Designing a minibinder for a Uma2 family endonuclease from Cytophagia

Target sequence: METANHDLIEEYHSEDIMSVNHSKLIHRLCVALNRYEDQYDILPELELELSTVKCKPDISIYNHLMVDWLNDVIFYSKPPITAVEILSPRQALTELTDKAYKQYFPAGVLSVWLIIPVLQNAYILFPDGSKQVFTKGQLIDSVTGIELDLDLLFR

Starting binder sequence: NNKTLRFVLDFDGGKATLTVVLAPEYVMAALVQGEKAVVVGFLKKDDDDDDDIEFDINVLIVTDDEDFVKFAEKLEPLLLELAKEFMKELKKQ

Backbone model:
Amino acid sequence: METANHDLIEEYHSEDIMSVNHSKLIHRLCVALNRYEDQYDILPELELELSTVKCKPDISIYNHLMVDWLNDVIFYSKPPITAVEILSPRQALTELTDKAYKQYFPAGVLSVWLIIPVLQNAYILFPDGSKQVFTKGQLIDSVTGIELDLDLLFR
Amino acid sequence: NNKTLRFVLDFDGGKATLTVVLAPEYVMAALVQGEKAVVVGFLKKDDDDDDDIEFDINVLIVTDDEDFVKFAEKLEPLLLELAKEFMKELKKQ
């Protein structure tokens, strides 16, 4: 009993402490994206083993991901169409942009959302180096056709 | 602790918004006009010398408008000085 509880605590790693706002945004993003669940699979906190890196995007968006409740998978190996990253209070911008350009895009990810909570804005990065900024109203990702309301996300 | 400053600046005959967030461990600034943005992050370096305030400075540029980028670059030294002064005031507390 005590050993099992100790192992669970170590598995969550105190070094990567999730902040209140970061956690709130994961929830609100999942709620906003739920309208697309017939088109996409939306997976928060999925551990990935991509060709370039082991990683855990805040949210991974897949065109189709087979779920088998009887045969689970850890360290999923296929890149998502879109990876969503929320900047933490102790995290440098370059940690996320480097992840996008050096790891996600070479592995086959097609868009990366970079959300900066303290500025209440979002950016979409693309493999060709193009970028978009969204400061209010609708965020629109041309790769997926997904739209969401930033004003509702940051309310 | 945190302060948010907002400025409306003139650029190219229109209005650009500069948002600056001052927090104990970082300063984040974004200059935005329509679909153009420059974001500058000043992340306080580790505390191996408390007398000197140093930052890792990182930039995200969302535009091909070189004049907009140059405009943002003129603001960076002012933002750096503001970040340093803010961190000095926090140490007095």

All structures and binding outcomes here are computed predictions, not measurements.

1. Problem: Might changing the binder's K to W at position 36 and L to Y at position 60 be expected to impair binding? Solution: Yes, much poorer binding is expected. In the starting design, K36 on strand 4 only grazes target V133, while L60 on strand 5 rests against target Y123 and K131. The mutant cannot be placed reliably on the target, so neither aromatic ring can be singled out.

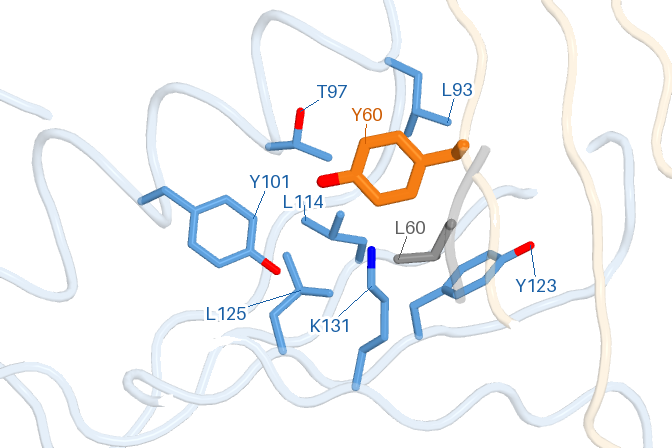
L to Y at position 60, with the old side chain gray, the new one orange, and target residues including Y123 and K131 blue. Dashes in these pictures mark polar contacts in a single prediction; the description keeps to bonds found in a majority of the models.

2. Problem: Would you expect V to S at position 21 and A to L at position 37 to destabilise the complex? Solution: Yes, it is likely greatly destabilised. Binder V21 touches target V118, and binder A37 touches target V133. No dependable complex emerges for the mutant; serine may give up a nonpolar contact, or leucine may crowd a small space.

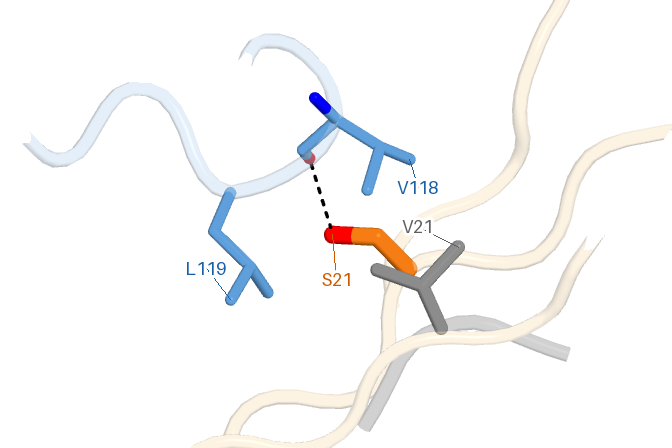
V to S at position 21, beside target V118 and L119.

3. Problem: Is R to T at position 6 with A to E at position 30 harmful or helpful? Solution: Helpful, by prediction, and this mutant becomes the best design so far. On strand 3, E30 keeps alanine's contact with target L119 and adds hydrogen bonds to target N121 and Y123, both suitable donors for a carboxylate. Position 6 makes no lasting contact before or after, so glutamate is the likelier cause, though it is not tested alone.

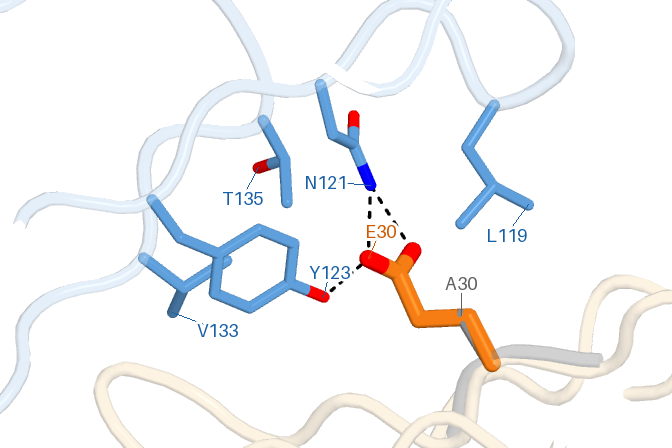
A to E at position 30, with target L119, N121 and Y123.

4. Problem: Could Y to M at position 26 and E to F at position 30 weaken the interaction? Solution: Yes, severe weakening is predicted. Position 26, on strand 3, moves from target V118 to A92. F30 meets target I116 and L119 but cannot form glutamate's hydrogen bonds, and binder V32 and A37 lose their contacts. Added nonpolar bulk may be a poor trade for those bonds.

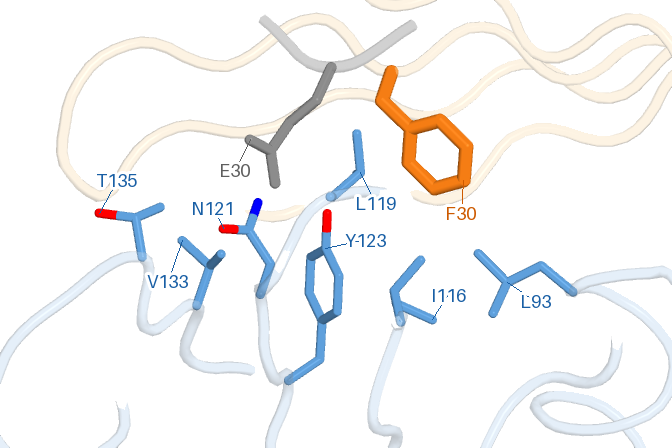
E to F at position 30, with target I116, L119, N121 and Y123.

5. Problem: Might the mutant with Y to V at position 26 and L to Y at position 60 bind more poorly? Solution: Yes, far poorer binding is expected. V26 loses target V118 and only brushes P89. Y60 keeps leucine's partners, adds target L93, T97 and L125, and hydrogen bonds to target Y101. These gains do not explain the decline; the loss at position 26, or strain around the new ring, may outweigh them.

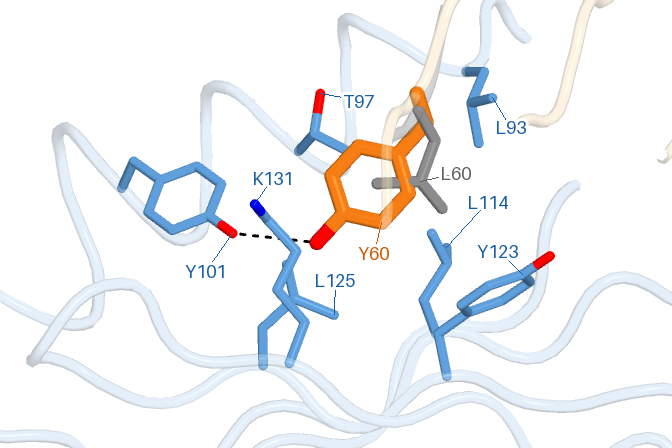
L to Y at position 60, among target L93, T97, Y101 and L125.

6. Problem: Would you expect V to M at position 21 and N to I at position 58 to destabilise the complex? Solution: Yes, a large loss of stability is predicted. Binder V21, on strand 2, lies against target V118, and binder N58, on strand 5, against target T94. Isoleucine removes a polar group beside that threonine, but the mutant's placement is too uncertain to identify a cause.

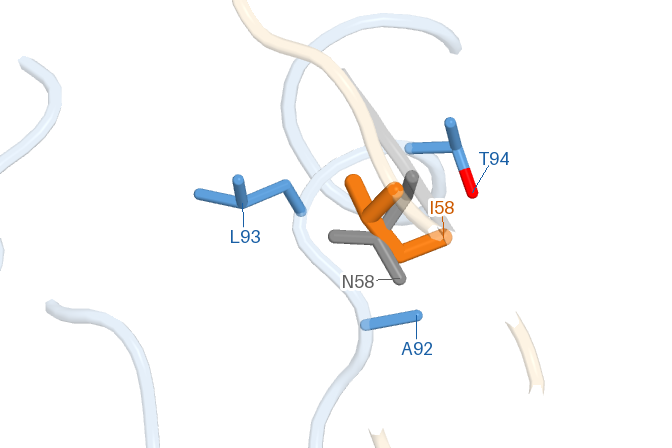
N to I at position 58, laid onto the earlier design's pose near target A92, L93 and T94.

7. Problem: Is Y to E at position 26 with I to N at position 61 harmful or helpful? Solution: Neither, apparently: predicted binding is similar, and neither substitution is kept. E26 trades target V118 for glancing contacts around target P89, while position 61 loses its backbone hydrogen bond to target K131. Binder M28 now reaches target V118 and binder N58 hydrogen bonds to target T94, which may compensate.

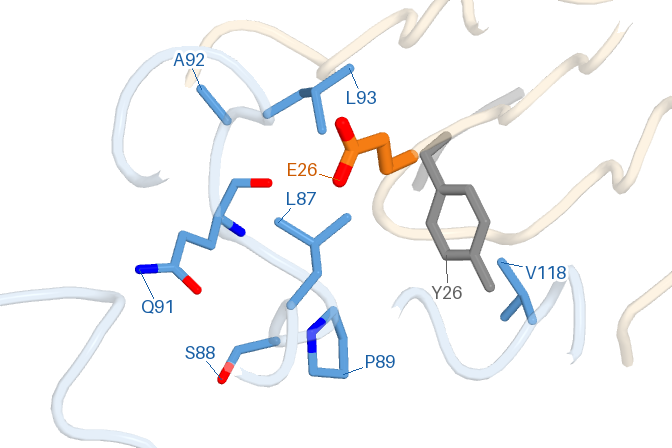
Y to E at position 26, with target P89, Q91, A92 and V118.

8. Problem: Could E to H at position 30 and L to F at position 43 weaken the interaction? Solution: Yes, it is expected to weaken sharply. H30 still hydrogen bonds to target N121 and Y123, and F43 on strand 4 keeps target A92 while adding L93. Binder A37 loses target Y123, but the contacts hardly explain so large a drop.

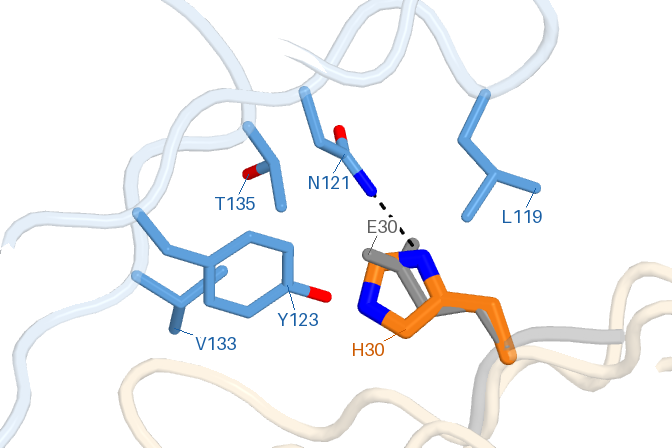
E to H at position 30, beside target L119, N121 and Y123.

9. Problem: Might the mutant with E to G at position 25 and E to R at position 30 bind more poorly? Solution: Yes, much poorer binding is expected. Glycine removes a binder loop's contact with target R90. R30 hydrogen bonds to the backbone of target L119 instead of to N121 and Y123, suggesting that a long, positive side chain fits these partners less well.

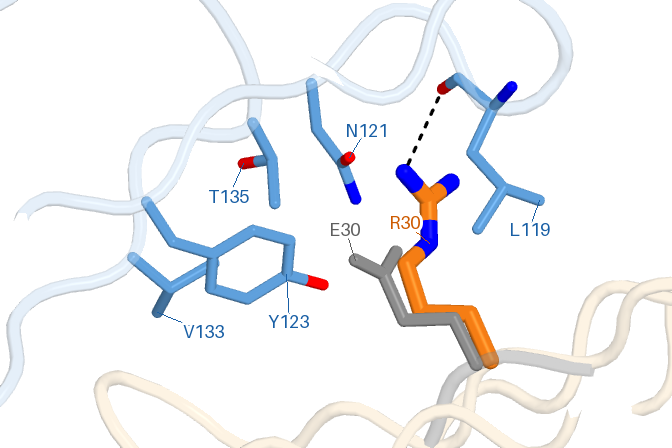
E to R at position 30, near target L119, N121 and Y123.

10. Problem: Would you expect Y to W at position 26 and L to Q at position 60 to destabilise the complex? Solution: Yes, it is likely much less stable. The original residues touch target V118 and target Y123 and K131, respectively, but the mutant yields no trustworthy arrangement to compare. A polar amide may be ill suited to leucine's place against the target's tyrosine ring.

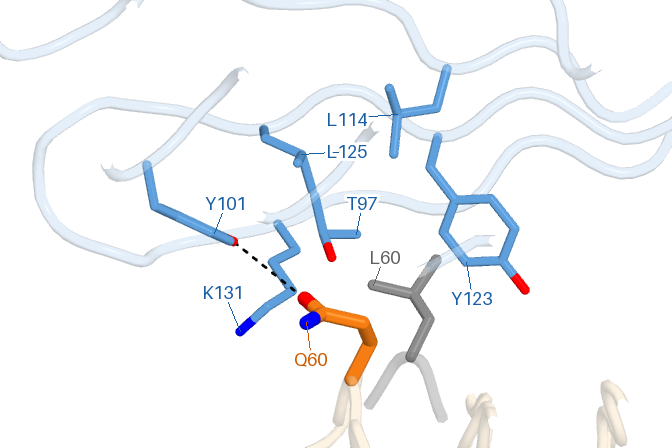
L to Q at position 60, with target Y123, L125 and K131.

11. Problem: Is E to T at position 25 with A to M at position 37 harmful or helpful? Solution: Very harmful, according to the prediction. Binder E25 touches target R90, and binder A37 sits against target Y123 and V133. The mutant's contacts cannot be established. As with leucine in mutant 2, position 37 may lack room, though both mutants carry a second substitution.

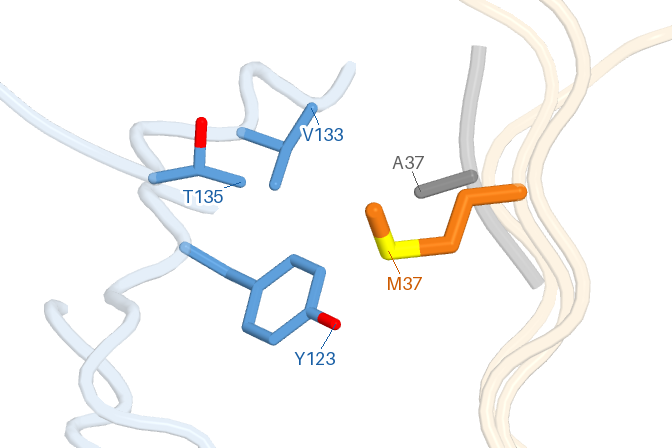
A to M at position 37, beside target Y123, V133 and T135.

12. Problem: Could Y to W at position 26 and G to Q at position 41 weaken the interaction? Solution: Unlikely; it is predicted to strengthen greatly, making this the best design so far. W26 retains target V118. Where glycine scarcely reaches target L93, Q41 on strand 4 lies against target A92 and L93 and hydrogen bonds to the backbone of Q91 and L93. Binder N58 also gains a hydrogen bond to target T94. Glutamine's amide plausibly anchors this stretch, although neither substitution is isolated. Tryptophan's presence here points suspicion toward Q60 in mutant 10.

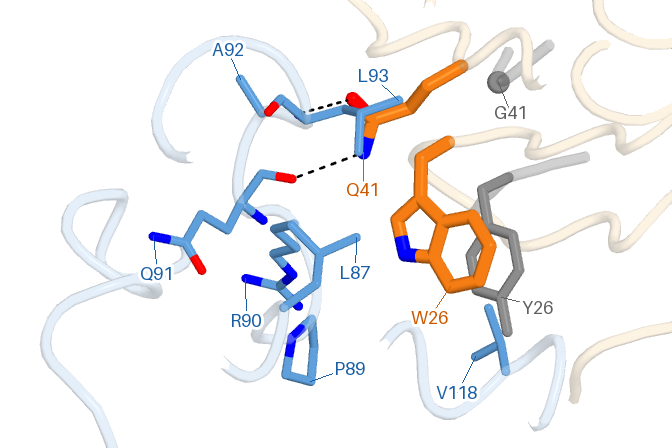
G to Q at position 41 and Y to W at position 26, with target Q91, A92, L93 and V118.

13. Problem: Might the mutant with E to N at position 30 and V to W at position 39 bind more poorly? Solution: Yes, far poorer binding is expected. The shorter N30 keeps the hydrogen bond to target Y123 but misses N121. W39 on strand 4 adds target L87, I116 and L119 to valine's partners, L93 and Y123. Meanwhile binder Q41 stops packing against target L93, perhaps through crowding.

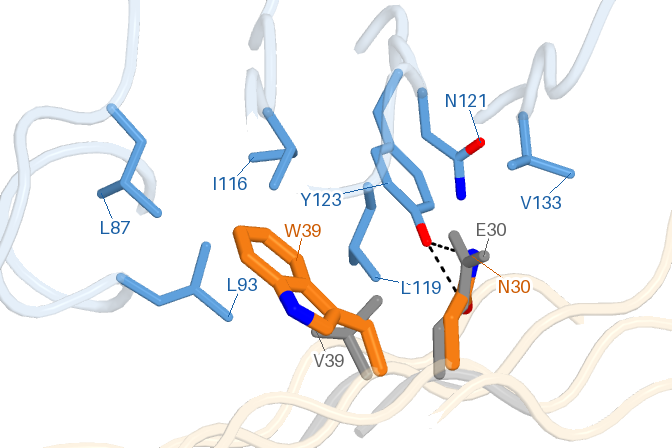
V to W at position 39 and E to N at position 30, with target L93, I116, N121 and Y123.

14. Problem: Would you expect E to D at position 35 and F to Y at position 86 to destabilise the complex? Solution: No, predicted stability stays about the same, and neither is adopted. Either acid at loop position 35 only skims target V133, and neither ring at helix position 86 makes a consistent target contact. These conservative substitutions seem too peripheral to matter.

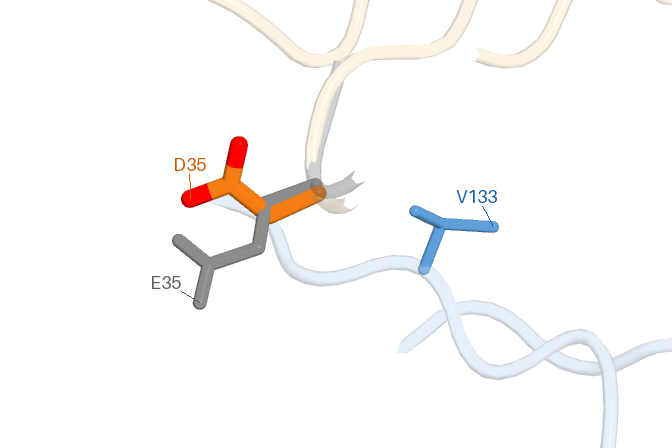
E to D at position 35, near target V133.

15. Problem: Is M to Q at position 28 with L to F at position 60 harmful or helpful? Solution: Very harmful, as modelled. On strand 3, Q28 keeps target V118 but loses L119. F60 adds target L93, T97 and L125, much as tyrosine does. A polar group beside nonpolar target residues, excess bulk at position 60, or both could be responsible.

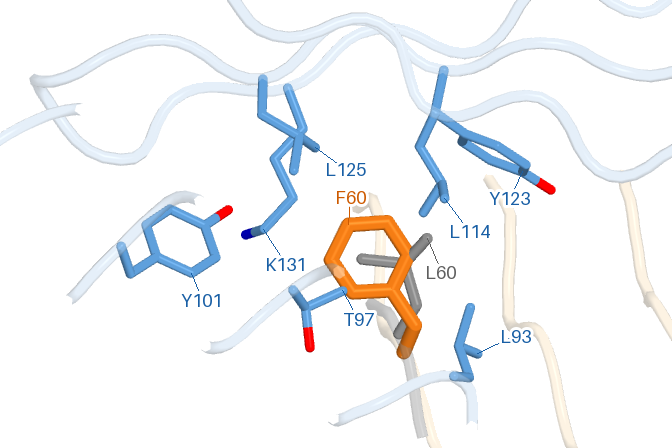
L to F at position 60, among target L93, T97, Y123 and L125.

16. Problem: Could E to H at position 25 and N to H at position 58 weaken the interaction? Solution: Unlikely; it is expected to stay similar, and the best design so far stands. H25 hydrogen bonds to target R90, where glutamate now has no regular contact. H58 preserves the hydrogen bond to target T94 and adds A92. The extra contacts bring no evident benefit.

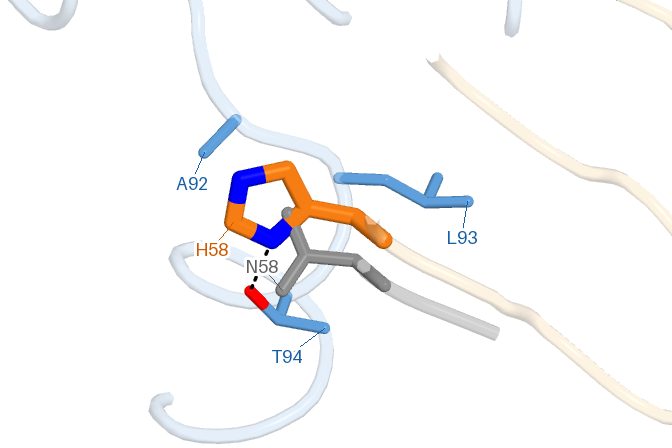
N to H at position 58, with target A92, L93 and T94.

17. Problem: Might the mutant with E to V at position 30 and L to S at position 43 bind more poorly? Solution: Yes, poorer binding is expected. V30 still touches target L119 but has no polar side chain for N121 and Y123, while the small S43 lets go of target A92. Either loss could contribute.

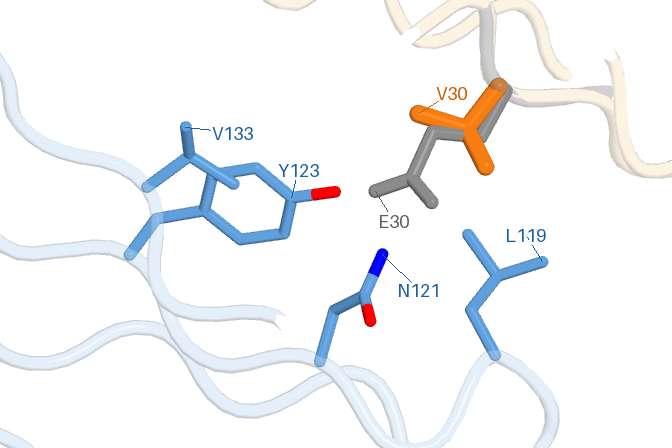
E to V at position 30, alongside target L119, N121 and Y123.

18. Problem: Would you expect E to K at position 30 and I to A at position 61 to destabilise the complex? Solution: Yes, strong destabilisation is predicted. K30 hydrogen bonds to target N121 and the L119 backbone, but not to Y123. A61 loses the backbone hydrogen bond to target K131. Mutant 7 tolerates losing that bond, so the charge reversal is the likelier culprit.

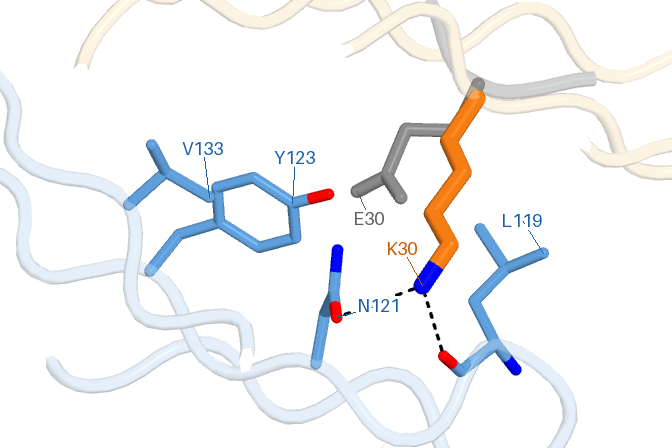
E to K at position 30, with target L119, N121 and Y123.

The overall best is mutant 12, predicted to bind far better than the start. It carries R to T at position 6, Y to W at position 26, A to E at position 30 and G to Q at position 41.

Final sequence: NNKTLTFVLDFDGGKATLTVVLAPEWVMAELVQGEKAVVVQFLKKDDDDDDDIEFDINVLIVTDDEDFVKFAEKLEPLLLELAKEFMKELKKQ

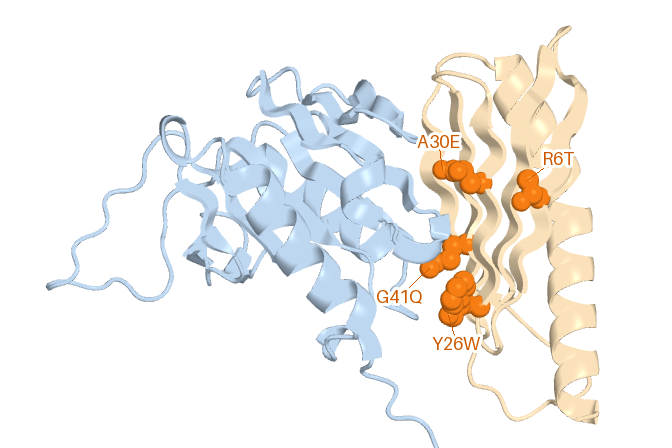
The final complex, target pale blue and binder pale orange, with side chains that differ from the start as orange spheres.

The predictions favor binder strands that combine nonpolar packing with well-placed polar groups. Glutamate at position 30 reaches target N121 and Y123, and glutamine at 41 reaches the backbone of target Q91 and L93. A hydrogen-bonding residue at 58, asparagine or apparently histidine, suits target T94.

Around these, the favored binder has V21, W26 and M28 against target V118, with M28 also covering L119, and L43 against target A92. Small to medium nonpolar residues at binder positions 37, 39, 60 and 62 surround target Y123, while the backbone of binder I61 bonds to target K131.

The predictions argue against replacing E30, enlarging positions 37 or 39, putting an aromatic or polar residue at 60, or making 21 or 28 polar. Because every mutant pairs two substitutions, these preferences remain inferences, best supported where they recur, at positions 30 and 60. More contacts alone do not ensure better predicted binding.